Edits to a minibinder for Immunity protein 50 from Hymenobacter

The surface covered by this binder is a patch of exposed strands on Immunity protein 50, bordered by loops and by the end of the chain shown. It is mixed in character: greasy and aromatic side chains lie beside acidic, basic and polar ones, so a binder must fill hydrophobic ground while also satisfying polar groups. The binder is a minibinder of 80 residues, and the target sequence may be one domain of a longer protein. All structures and binding outcomes described here are computed predictions, not laboratory measurements.

Target, Immunity protein 50: MNNLPDFIAIYGDLHDALVEQVRTMYAPEGLTLQVTVQCMKQIDEGEWVFLDMTFEHVQEFRLPLDTRTQVIFELTAVVWGDKFVFDFLPRYIPPQGIDEHRESYFYLVCSAFDVRERSMTSI

Starting binder: MSTYLVVFAARSREDAEELGREVLGPGAKPVAVTEDPYGYVYAYYLVEASEEEAKAIWERILSLLKRRGRGSSIWLEKIQ

Co-folded model of the target and the binder:
């Protein structure tokens, strides 16, 4: 899934979601960030899932030093020009404009994204 | 036998530790408790368990998440 309105409708603001892993991949075609969270869906009777998020052509980002055991209070995901801003750990709630996103503990700006859901039934 | 890190996050220390007792037993005690800027409290537990015991802990965690809904975040990780 790569549609922002659909993402928001299904997953919302990821309130109480847990960041499990963040991975950066540097390649000639650009920077890719992968973020895995465990979250409760806004739909489907509140099912808990793993969510594997891939962010393509990342132009700017900030990662916290330790992304393990980071609970998301309120994600903001918005269109900014021809790009997307995903703000996982905002400093201002809600952040107002790109300058406040840039002060967040964990945010990114990308050209495209893809979201894939996984079952949490085994470890 | 391996060592697992189990972490319970909630909106208060009392709630985080109650999750620990519910999943790990009434005698369970955290080795550390921390707080983040959003007011989440994290209770950290070290648990010695076989692979089978760890799977049972995970199944109790999933059942608890389904029953409670939001307000709890739980993580289990093998560390040795």
């Amino acid at each position: 899934m790569n549609n922002l309105p659909d993402f928001i409708a299904i997953y919302g603001d990821l309130h109480d979601a847990l960041v499990e892993q963040v991975r950066t991949m540097y390649a000639p075609e650009g920077l890719t960030l992968q973020v895995t969270v465990q979250c409760m869906k806004q739909i489907d009777e509140g099912e808990w899932v793993f969510l594997d998020m891939t962010f393509e052509h990342v132009q700017e980002f900030r990662l916290p030093l330790d992304t393990r055991t980071q609970v998301i209070f309120e994600l903001t995901a918005v269109v900014w020009g021809d790009k997307f801003v995903f703000d996982f750990l905002p400093r201002y709630i809600p952040p107002q404009g790109i300058d406040e996103h840039r002060e967040s503990y964990f945010y990114l700006v990308c050209s495209a994204f893809d979201v894939r859901e996984r079952s949490m039934t085994s470890i | 036998m391996s060592t697992y890190l189990v972490v319970f996050a909630a909106r208060s220390r009392e709630d985080a530790e109650e999750l620990g007792r519910e999943v790990l037993g009434p005698g369970a005690k955290p080795v550390a408790v921390t707080e983040d800027p959003y007011g989440y409290v994290y209770a950290y537990y070290l648990v010695e368990a076989s692979e089978e015991e760890a799977k049972a802990i995970w199944e109790r965690i999933l059942s608890l998440l389904k029953r409670r809904g939001r307000g709890s975040s739980i993580w289990l990780e093998k560390i040795q």

In the starting complex, the binder's third strand and the loop before it supply three tyrosines. Tyr38 packs among the target's Phe73, Leu89, Ile93 and Tyr105, Tyr40 reaches the target's Asp16, and Tyr42 lies on the target's Val71. The second helix places Trp58 and Leu62 near the target's Met120 and its neighbours, and Leu65 on the target's Trp48. The loop from Arg70 to Ser73 runs past the target's Met40 and Asp16. The fourth strand adds Trp75, over the target's Leu18, Arg68 and Thr69, and Glu77, which forms a salt bridge with the target's Arg68.

Each mutant below is compared with the template, meaning the best design so far. A mutant predicted to bind better becomes the new template; otherwise its edits are dropped.

1. The first mutant changes tyrosine 40 to arginine, in the third strand. Tyr40 hydrogen-bonds to the target's Asp16 and to the backbone of its Ile72, and its ring packs on the target's Val71 and Phe73. Here is what tyrosine 40 to arginine does to this binder: it lowers predicted affinity by a large margin, and the template stands. Arg40 has no reliably placed position in the model, so none of the tyrosine's contacts can be assumed to survive. Arginine could in principle pair with an acidic residue, but it probably cannot replace an aromatic ring that also packs on hydrophobic neighbours.

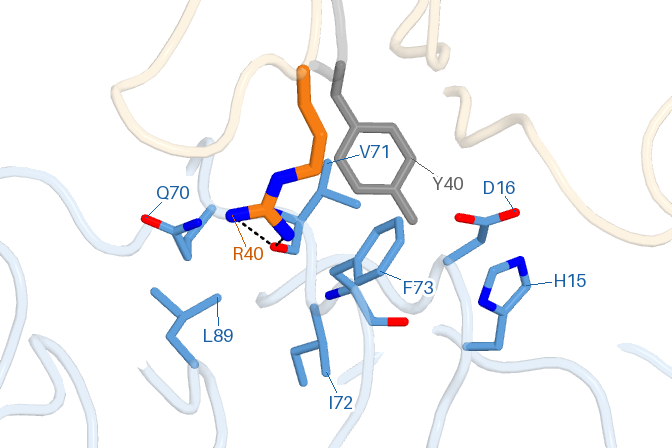
Close-up of tyrosine 40 to arginine, with the old side chain in gray, the new one in orange and the target's residues, including Asp16, Val71, Ile72 and Phe73, in blue. Each close-up shows one of several predicted models, with close polar atoms joined by dashes; the text goes by what most predictions agree on, which may be fewer bonds.

2. The next mutant changes leucine 65 to lysine, in the second helix. Leu65 packs on the target's Trp48 and makes a backbone hydrogen bond to the same residue. The leucine 65 to lysine variant's predicted binding to the target far outperforms the template, and the edit is carried forward. Lys65 still packs on Trp48, now also packs on the target's Met120, and hydrogen-bonds to its Gln38. Nearby, the binder's Gly69 gains a backbone hydrogen bond to Trp48, and the side chain of Arg70 bonds to the backbone of the target's His15. A likely reason is that lysine combines a long aliphatic chain, which can lie against Trp48, with a polar end that suits Gln38.

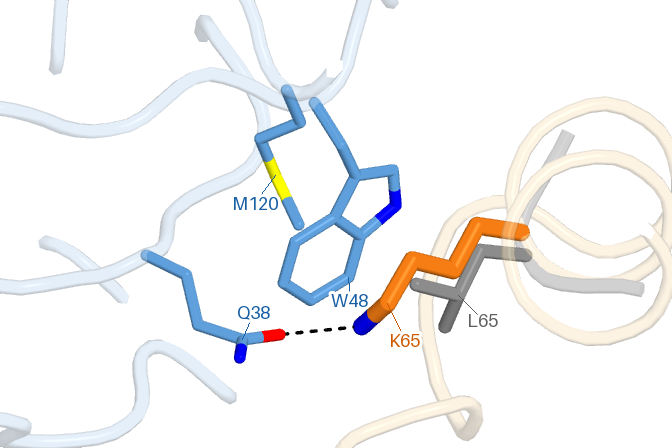
Close-up of leucine 65 to lysine, with the target's Gln38, Trp48 and Met120.

3. This mutant changes leucine 76 to arginine, in the fourth strand. Leu76 makes only slight contact with the target's Ile123. Note on leucine 76 to arginine: predicted binding goes down, and the template is kept. Arg76 settles on no target residue, while Gly69 loses its backbone hydrogen bond to the target's Trp48 and Arg70 no longer packs on His15. The edit probably costs binding because it puts a large charged group in place of a hydrophobic one without finding it a partner.

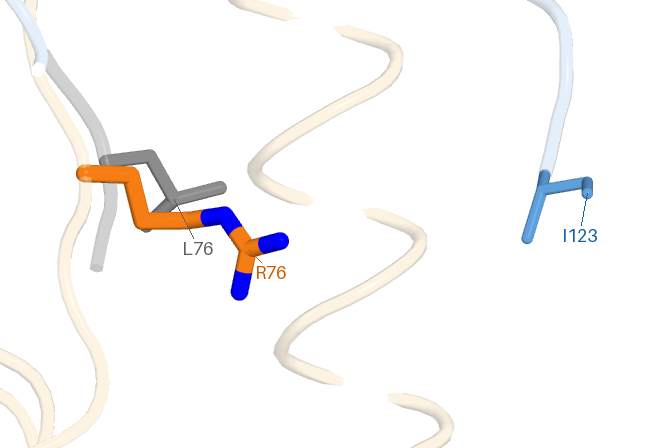
Close-up of leucine 76 to arginine, with the target's Ile123.

4. Position 40 is edited again, this time from tyrosine 40 to methionine. As before, the tyrosine bonds to the target's Asp16 and to the backbone of Ile72 while packing on Val71 and Phe73. Tyrosine 40 to methionine probably impairs binding, and the predicted loss is large; the template does not change. Met40 keeps only the packing on Val71. Elsewhere, the binder's Asp36 gains a hydrogen bond to the target's Gln70, but Tyr38 stops packing on Pro90. Methionine is hydrophobic but cannot make the tyrosine's side-chain hydrogen bonds, which probably explains much of the loss. Together with the arginine result, this suggests that the site needs packing and polar contact from the same side chain.

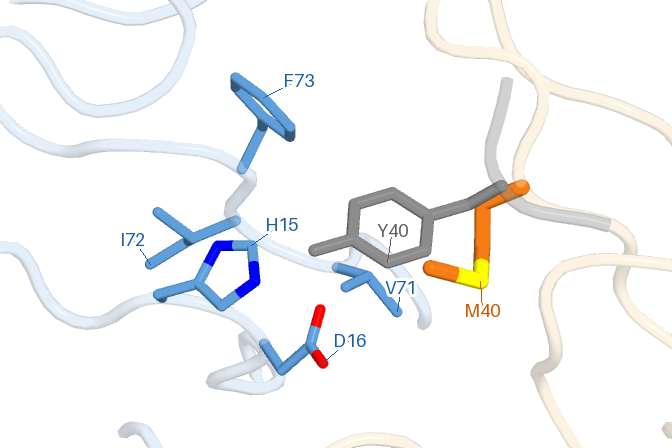
Close-up of tyrosine 40 to methionine, with the target's Asp16, Val71, Ile72 and Phe73.

5. Two edits come together here: tyrosine 42 to phenylalanine, in the third strand, and tryptophan 58 to arginine, in the second helix. Tyr42 packs on the target's Val71 and hydrogen-bonds to its backbone; Trp58 packs on the target's Phe50, Met120, Ser122 and Ile123. In the double mutant, predicted recognition of the target is intact, at about the level of the template, and neither edit is adopted. Phe42 packs on Val71 and Thr69 without the hydrogen bond, and Arg58 keeps only Ile123. Small contacts appear elsewhere, including the binder's Arg11 on the target's Phe73 and Ile61 on Ile123. Phenylalanine retains the ring, which may be why the loss of the hydroxyl is tolerated, but a gain from one edit could be hiding a cost from the other.

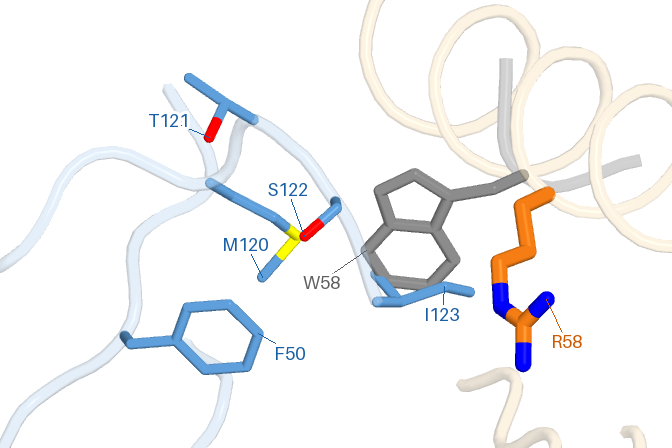
Close-up of tryptophan 58 to arginine, with the target's Phe50, Met120, Ser122 and Ile123.

6. The next mutant changes tyrosine 38 to leucine, in the loop before the third strand. Tyr38 packs on the target's Phe73, Leu89, Pro90, Ile93 and Tyr105, and its side chain hydrogen-bonds to the backbone of Leu89 and Pro90. Here is what tyrosine 38 to leucine does to this binder: it lowers predicted affinity, and the template remains in place. Leu38 packs on Leu89 alone. New hydrogen bonds from the binder's Asp36 and Tyr42 to the target's Gln70 do not appear to compensate. Leucine is probably too small to span this pocket, and it has no polar group to replace the hydroxyl.

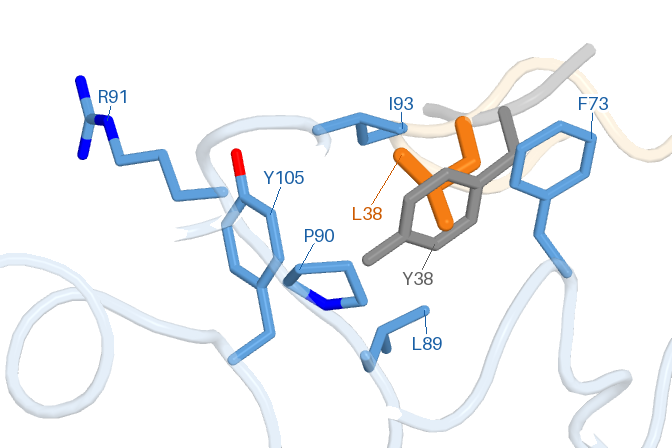
Close-up of tyrosine 38 to leucine, with the target's Phe73, Leu89, Pro90, Ile93 and Tyr105.

7. This mutant changes serine 72 to threonine, in the loop before the fourth strand. Ser72 only grazes the target's Trp48. The serine 72 to threonine variant's predicted binding to the target outperforms the template, and threonine is carried forward. Thr72 touches Trp48 as lightly as serine did, and the one new contact is distant: the binder's Val7 packs on the target's Thr69. These contacts do not explain the gain.

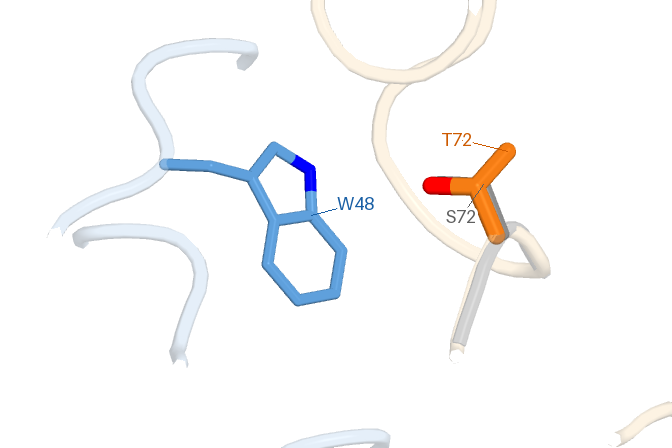
Close-up of serine 72 to threonine, with the target's Trp48.

8. The neighbouring residue is edited next, from serine 73 to tryptophan. Ser73 hydrogen-bonds to the backbone of the target's Asp16 and packs on its Val71. Note on serine 73 to tryptophan: predicted binding goes down by a large margin, and the serine stays. Trp73 actually keeps the hydrogen bond and the Val71 contact, and adds packing on Asp16 and Leu18. The damage shows elsewhere, as Tyr38 loses its packing on the target's Phe73, Pro90 and Ile93. The likely reason is size: the bulky ring gains contacts locally but seems to disturb the fit of the rest of the interface.

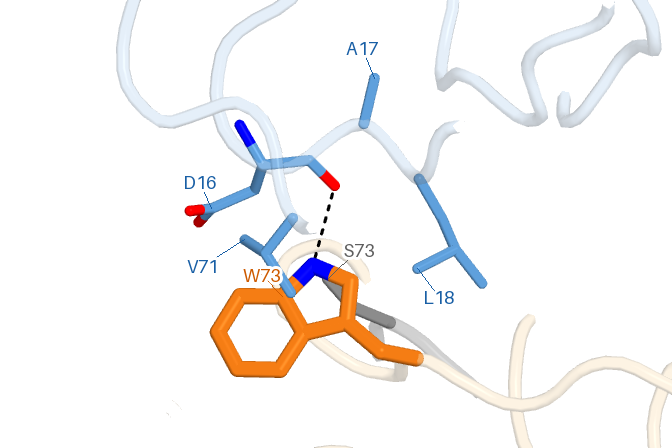
Close-up of serine 73 to tryptophan, with the target's Asp16, Leu18 and Val71.

9. This mutant changes leucine 64 to valine, in the second helix. Leu64 has no lasting contact with the target. Leucine 64 to valine probably makes no difference to binding, and the template is retained. Val64 does not meet the target either. The two side chains are both hydrophobic and similar in size, which fits a neutral prediction.

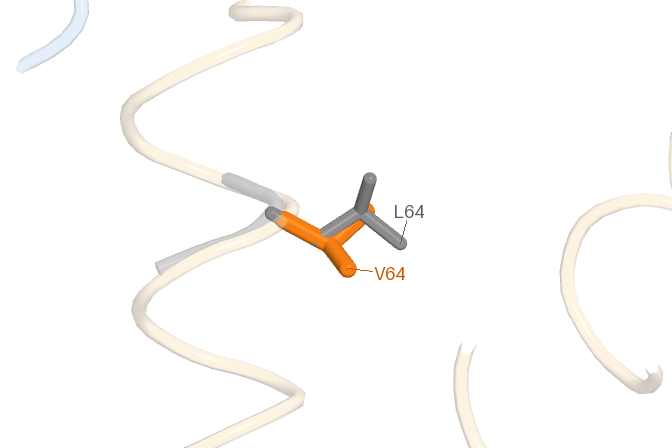
Close-up of leucine 64 to valine; no target residue is near enough to be drawn.

10. The next edit is lysine 29 to arginine, in a loop away from the target. Lys29 makes no stable contact across the interface. In the lysine 29 to arginine variant, predicted recognition of the target is intact, level with the template, and the edit is not carried forward. Arg29 also stays clear of the target. The positive charge is preserved, so little change would be expected.

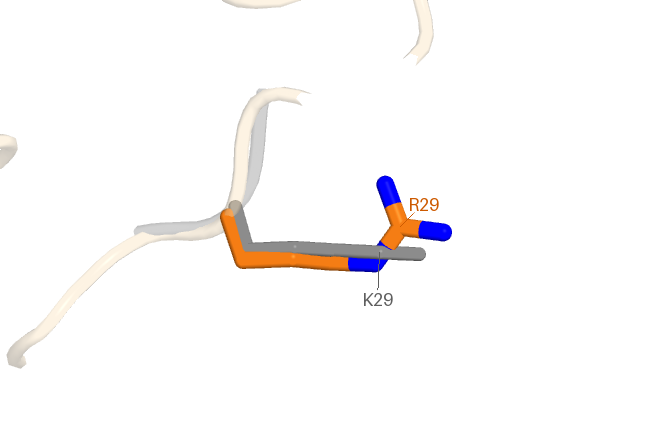
Close-up of lysine 29 to arginine; no target residue is near enough to be drawn.

11. Position 65 is revisited with lysine 65 to isoleucine. In the template, Lys65 hydrogen-bonds to the target's Gln38 and packs on Trp48 and Met120. Here is what lysine 65 to isoleucine does to this binder: it lowers predicted affinity by a large margin, and the lysine is kept. Ile65 still packs on Trp48 but loses Gln38 and Met120. Further away, Tyr38 no longer packs on the target's Pro90, nor Ser73 on its Val71. Isoleucine has no polar end for Gln38, which probably accounts for part of the loss and agrees with the earlier advantage of lysine over leucine.

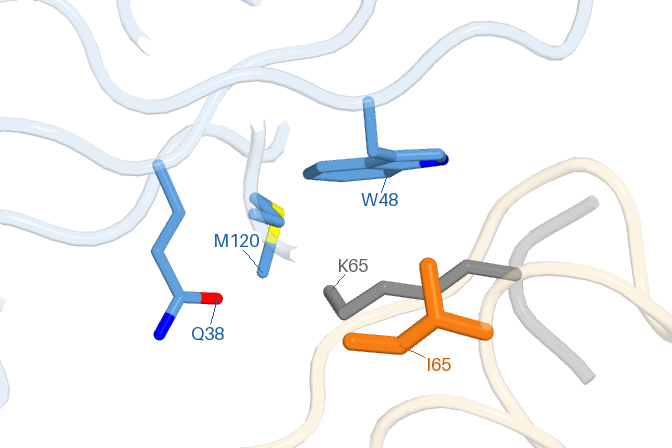
Close-up of lysine 65 to isoleucine, with the target's Gln38, Trp48 and Met120.

12. This mutant changes glycine 71 to tyrosine, in the loop after the second helix. Gly71 makes a backbone hydrogen bond to the target's Asp16. The glycine 71 to tyrosine variant's predicted binding to the target falls far below that of the template, which is unchanged. The backbone bond is lost, and the new ring finds no firm contact of its own. Arg70 also loses its bond to the backbone of the target's His15. Glycine has no side chain, so a bulky tyrosine probably prevents the loop from sitting as close to the target.

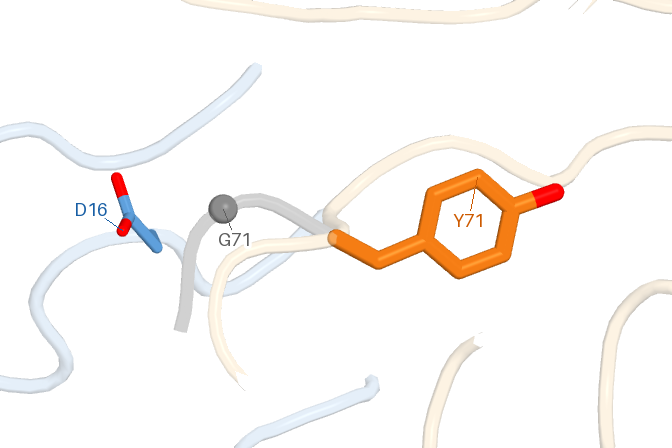
Close-up of glycine 71 to tyrosine, with the target's Asp16.

13. Two edits are combined: tyrosine 42 to serine and threonine 72 to glutamine. Tyr42 packs on the target's Val71 and bonds to its backbone, while Thr72 brushes Trp48. Note on this pair: predicted binding goes down, again by a large margin, and both edits are dropped. Ser42 has no dependable contact with the target, and Gln72 only skims Asp16 and Trp48. Gly69 also loses its backbone bond to Trp48. Serine is probably too small to cover Val71, as phenylalanine still could, but the pair does not show how much of the loss belongs to each edit.

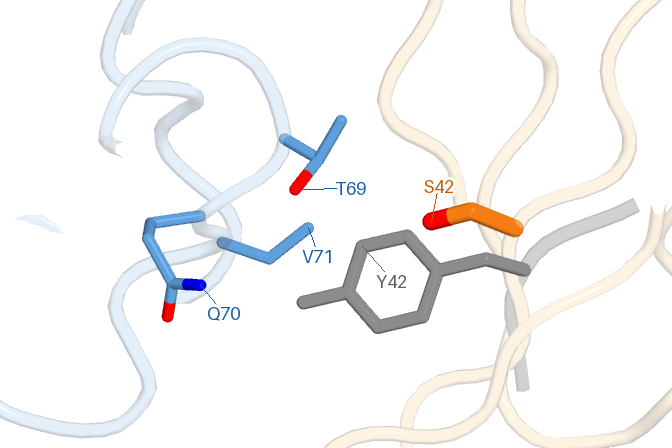
Close-up of tyrosine 42 to serine, with the target's Thr69, Gln70 and Val71.

14. Lysine 29 to arginine returns, now paired with tryptophan 75 to leucine in the fourth strand. Lys29 is clear of the target; Trp75 packs on the target's Leu18, Glu20, Arg68 and Thr69. The pair probably improves binding, and both edits are carried forward. Arg29 again makes no contact, and Leu75 packs on Leu18 and Thr69 only. Since the arginine alone is predicted to be neutral in this same template, the gain more likely comes from leucine 75, or from the two together. Leucine may suit the site because it is smaller yet still hydrophobic, though a shorter contact list does not itself explain a gain.

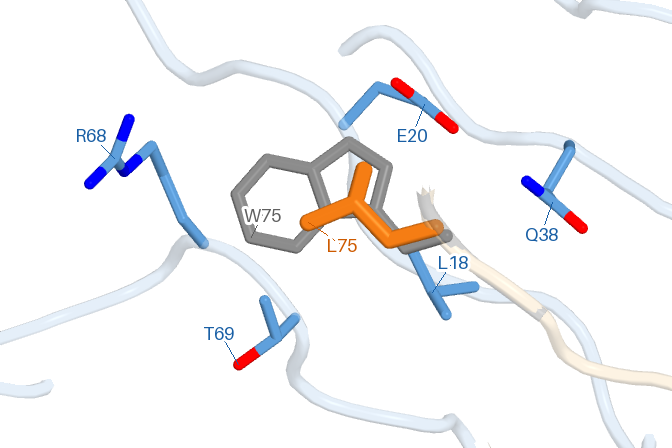
Close-up of tryptophan 75 to leucine, with the target's Leu18, Glu20, Arg68 and Thr69.

15. This mutant changes valine 7 to proline, in the first strand. Val7 packs on the target's Thr69. In the valine 7 to proline variant, predicted recognition of the target is poorer, and valine stays. Pro7 still packs on Thr69, so the contacts do not account for the loss. Proline lacks the backbone hydrogen that strands use in pairing, so the cost may lie in the binder's own sheet.

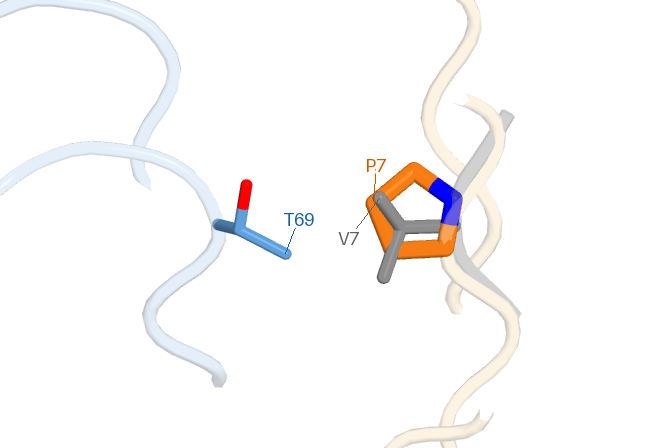
Close-up of valine 7 to proline, with the target's Thr69.

16. The last mutant joins arginine 11 to glutamine, in a loop, with isoleucine 74 to arginine, at the start of the fourth strand. Arg11 grazes the target's Phe73, and Ile74 makes a backbone hydrogen bond to its Gln38. Here is what the pair does to this binder: it lowers predicted affinity by a large margin, and neither edit is kept. Gln11 has no stable contact, and Arg74 touches Leu18 and Gln38 only lightly, without the backbone bond. Tyr38 also loses Pro90, and Ser73 loses Val71. A long charged side chain at position 74 may upset the strand's approach, but the two edits cannot be separated.

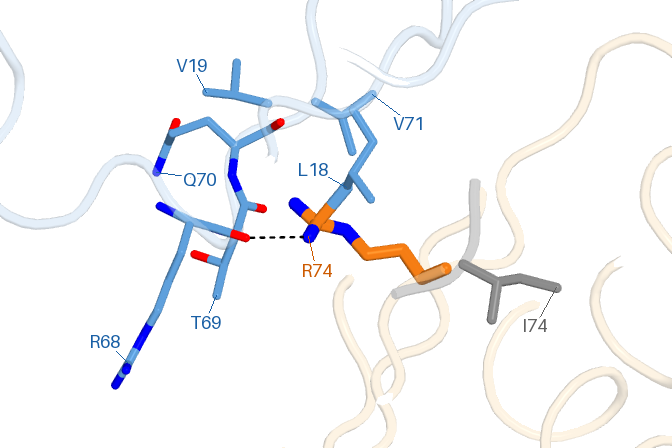
Close-up of isoleucine 74 to arginine, with the target's Leu18, Arg68, Thr69 and Val71.

The best design is therefore the template left after mutant 14. It carries lysine 65, threonine 72, arginine 29 and leucine 75, and is predicted to bind far better than the starting binder.

Final binder: MSTYLVVFAARSREDAEELGREVLGPGARPVAVTEDPYGYVYAYYLVEASEEEAKAIWERILSLKKRRGRGTSILLEKIQ

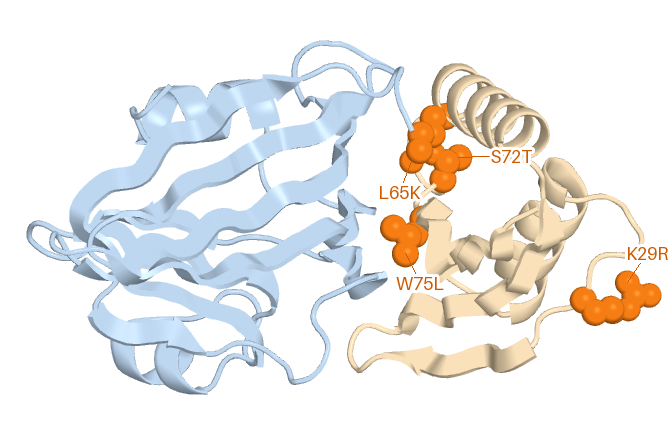
The whole final complex, with the target in pale blue, the binder in pale orange and the side chains that differ from the start as orange spheres.

What this target wants from a binder, as far as the predictions go, is a set of side chains that pack and hydrogen-bond at once. Tyrosine is favored at position 40, where neither a charged nor a purely hydrophobic replacement serves, and at position 38, where leucine leaves most of the pocket around Phe73, Leu89 and Tyr105 unfilled. Position 42 seems to need a side chain large enough to cover Val71, though both of its edits were tested alongside others. At position 65, the predictions favor lysine over leucine and isoleucine, since it can pack on Trp48 and still reach Gln38.

The loop facing Asp16 favors small residues: glycine at 71 and serine at 73, with large aromatic rings best avoided at both. Threonine is favored at 72 for reasons the contacts leave open. In the fourth strand, leucine looks preferable to tryptophan at 75, with slight doubt because of its partner edit, and leucine is favored over arginine at 76. Arginine at 74 is a risk, though not an isolated one, and proline at 7 is best avoided. Positions 29 and 64 tolerate similar replacements and offer little leverage, while the role of tryptophan 58 remains unsettled. Overall, the predictions favor keeping the tyrosines, matching polar groups to polar partners, and not adding bulk or charge where the target offers it no place.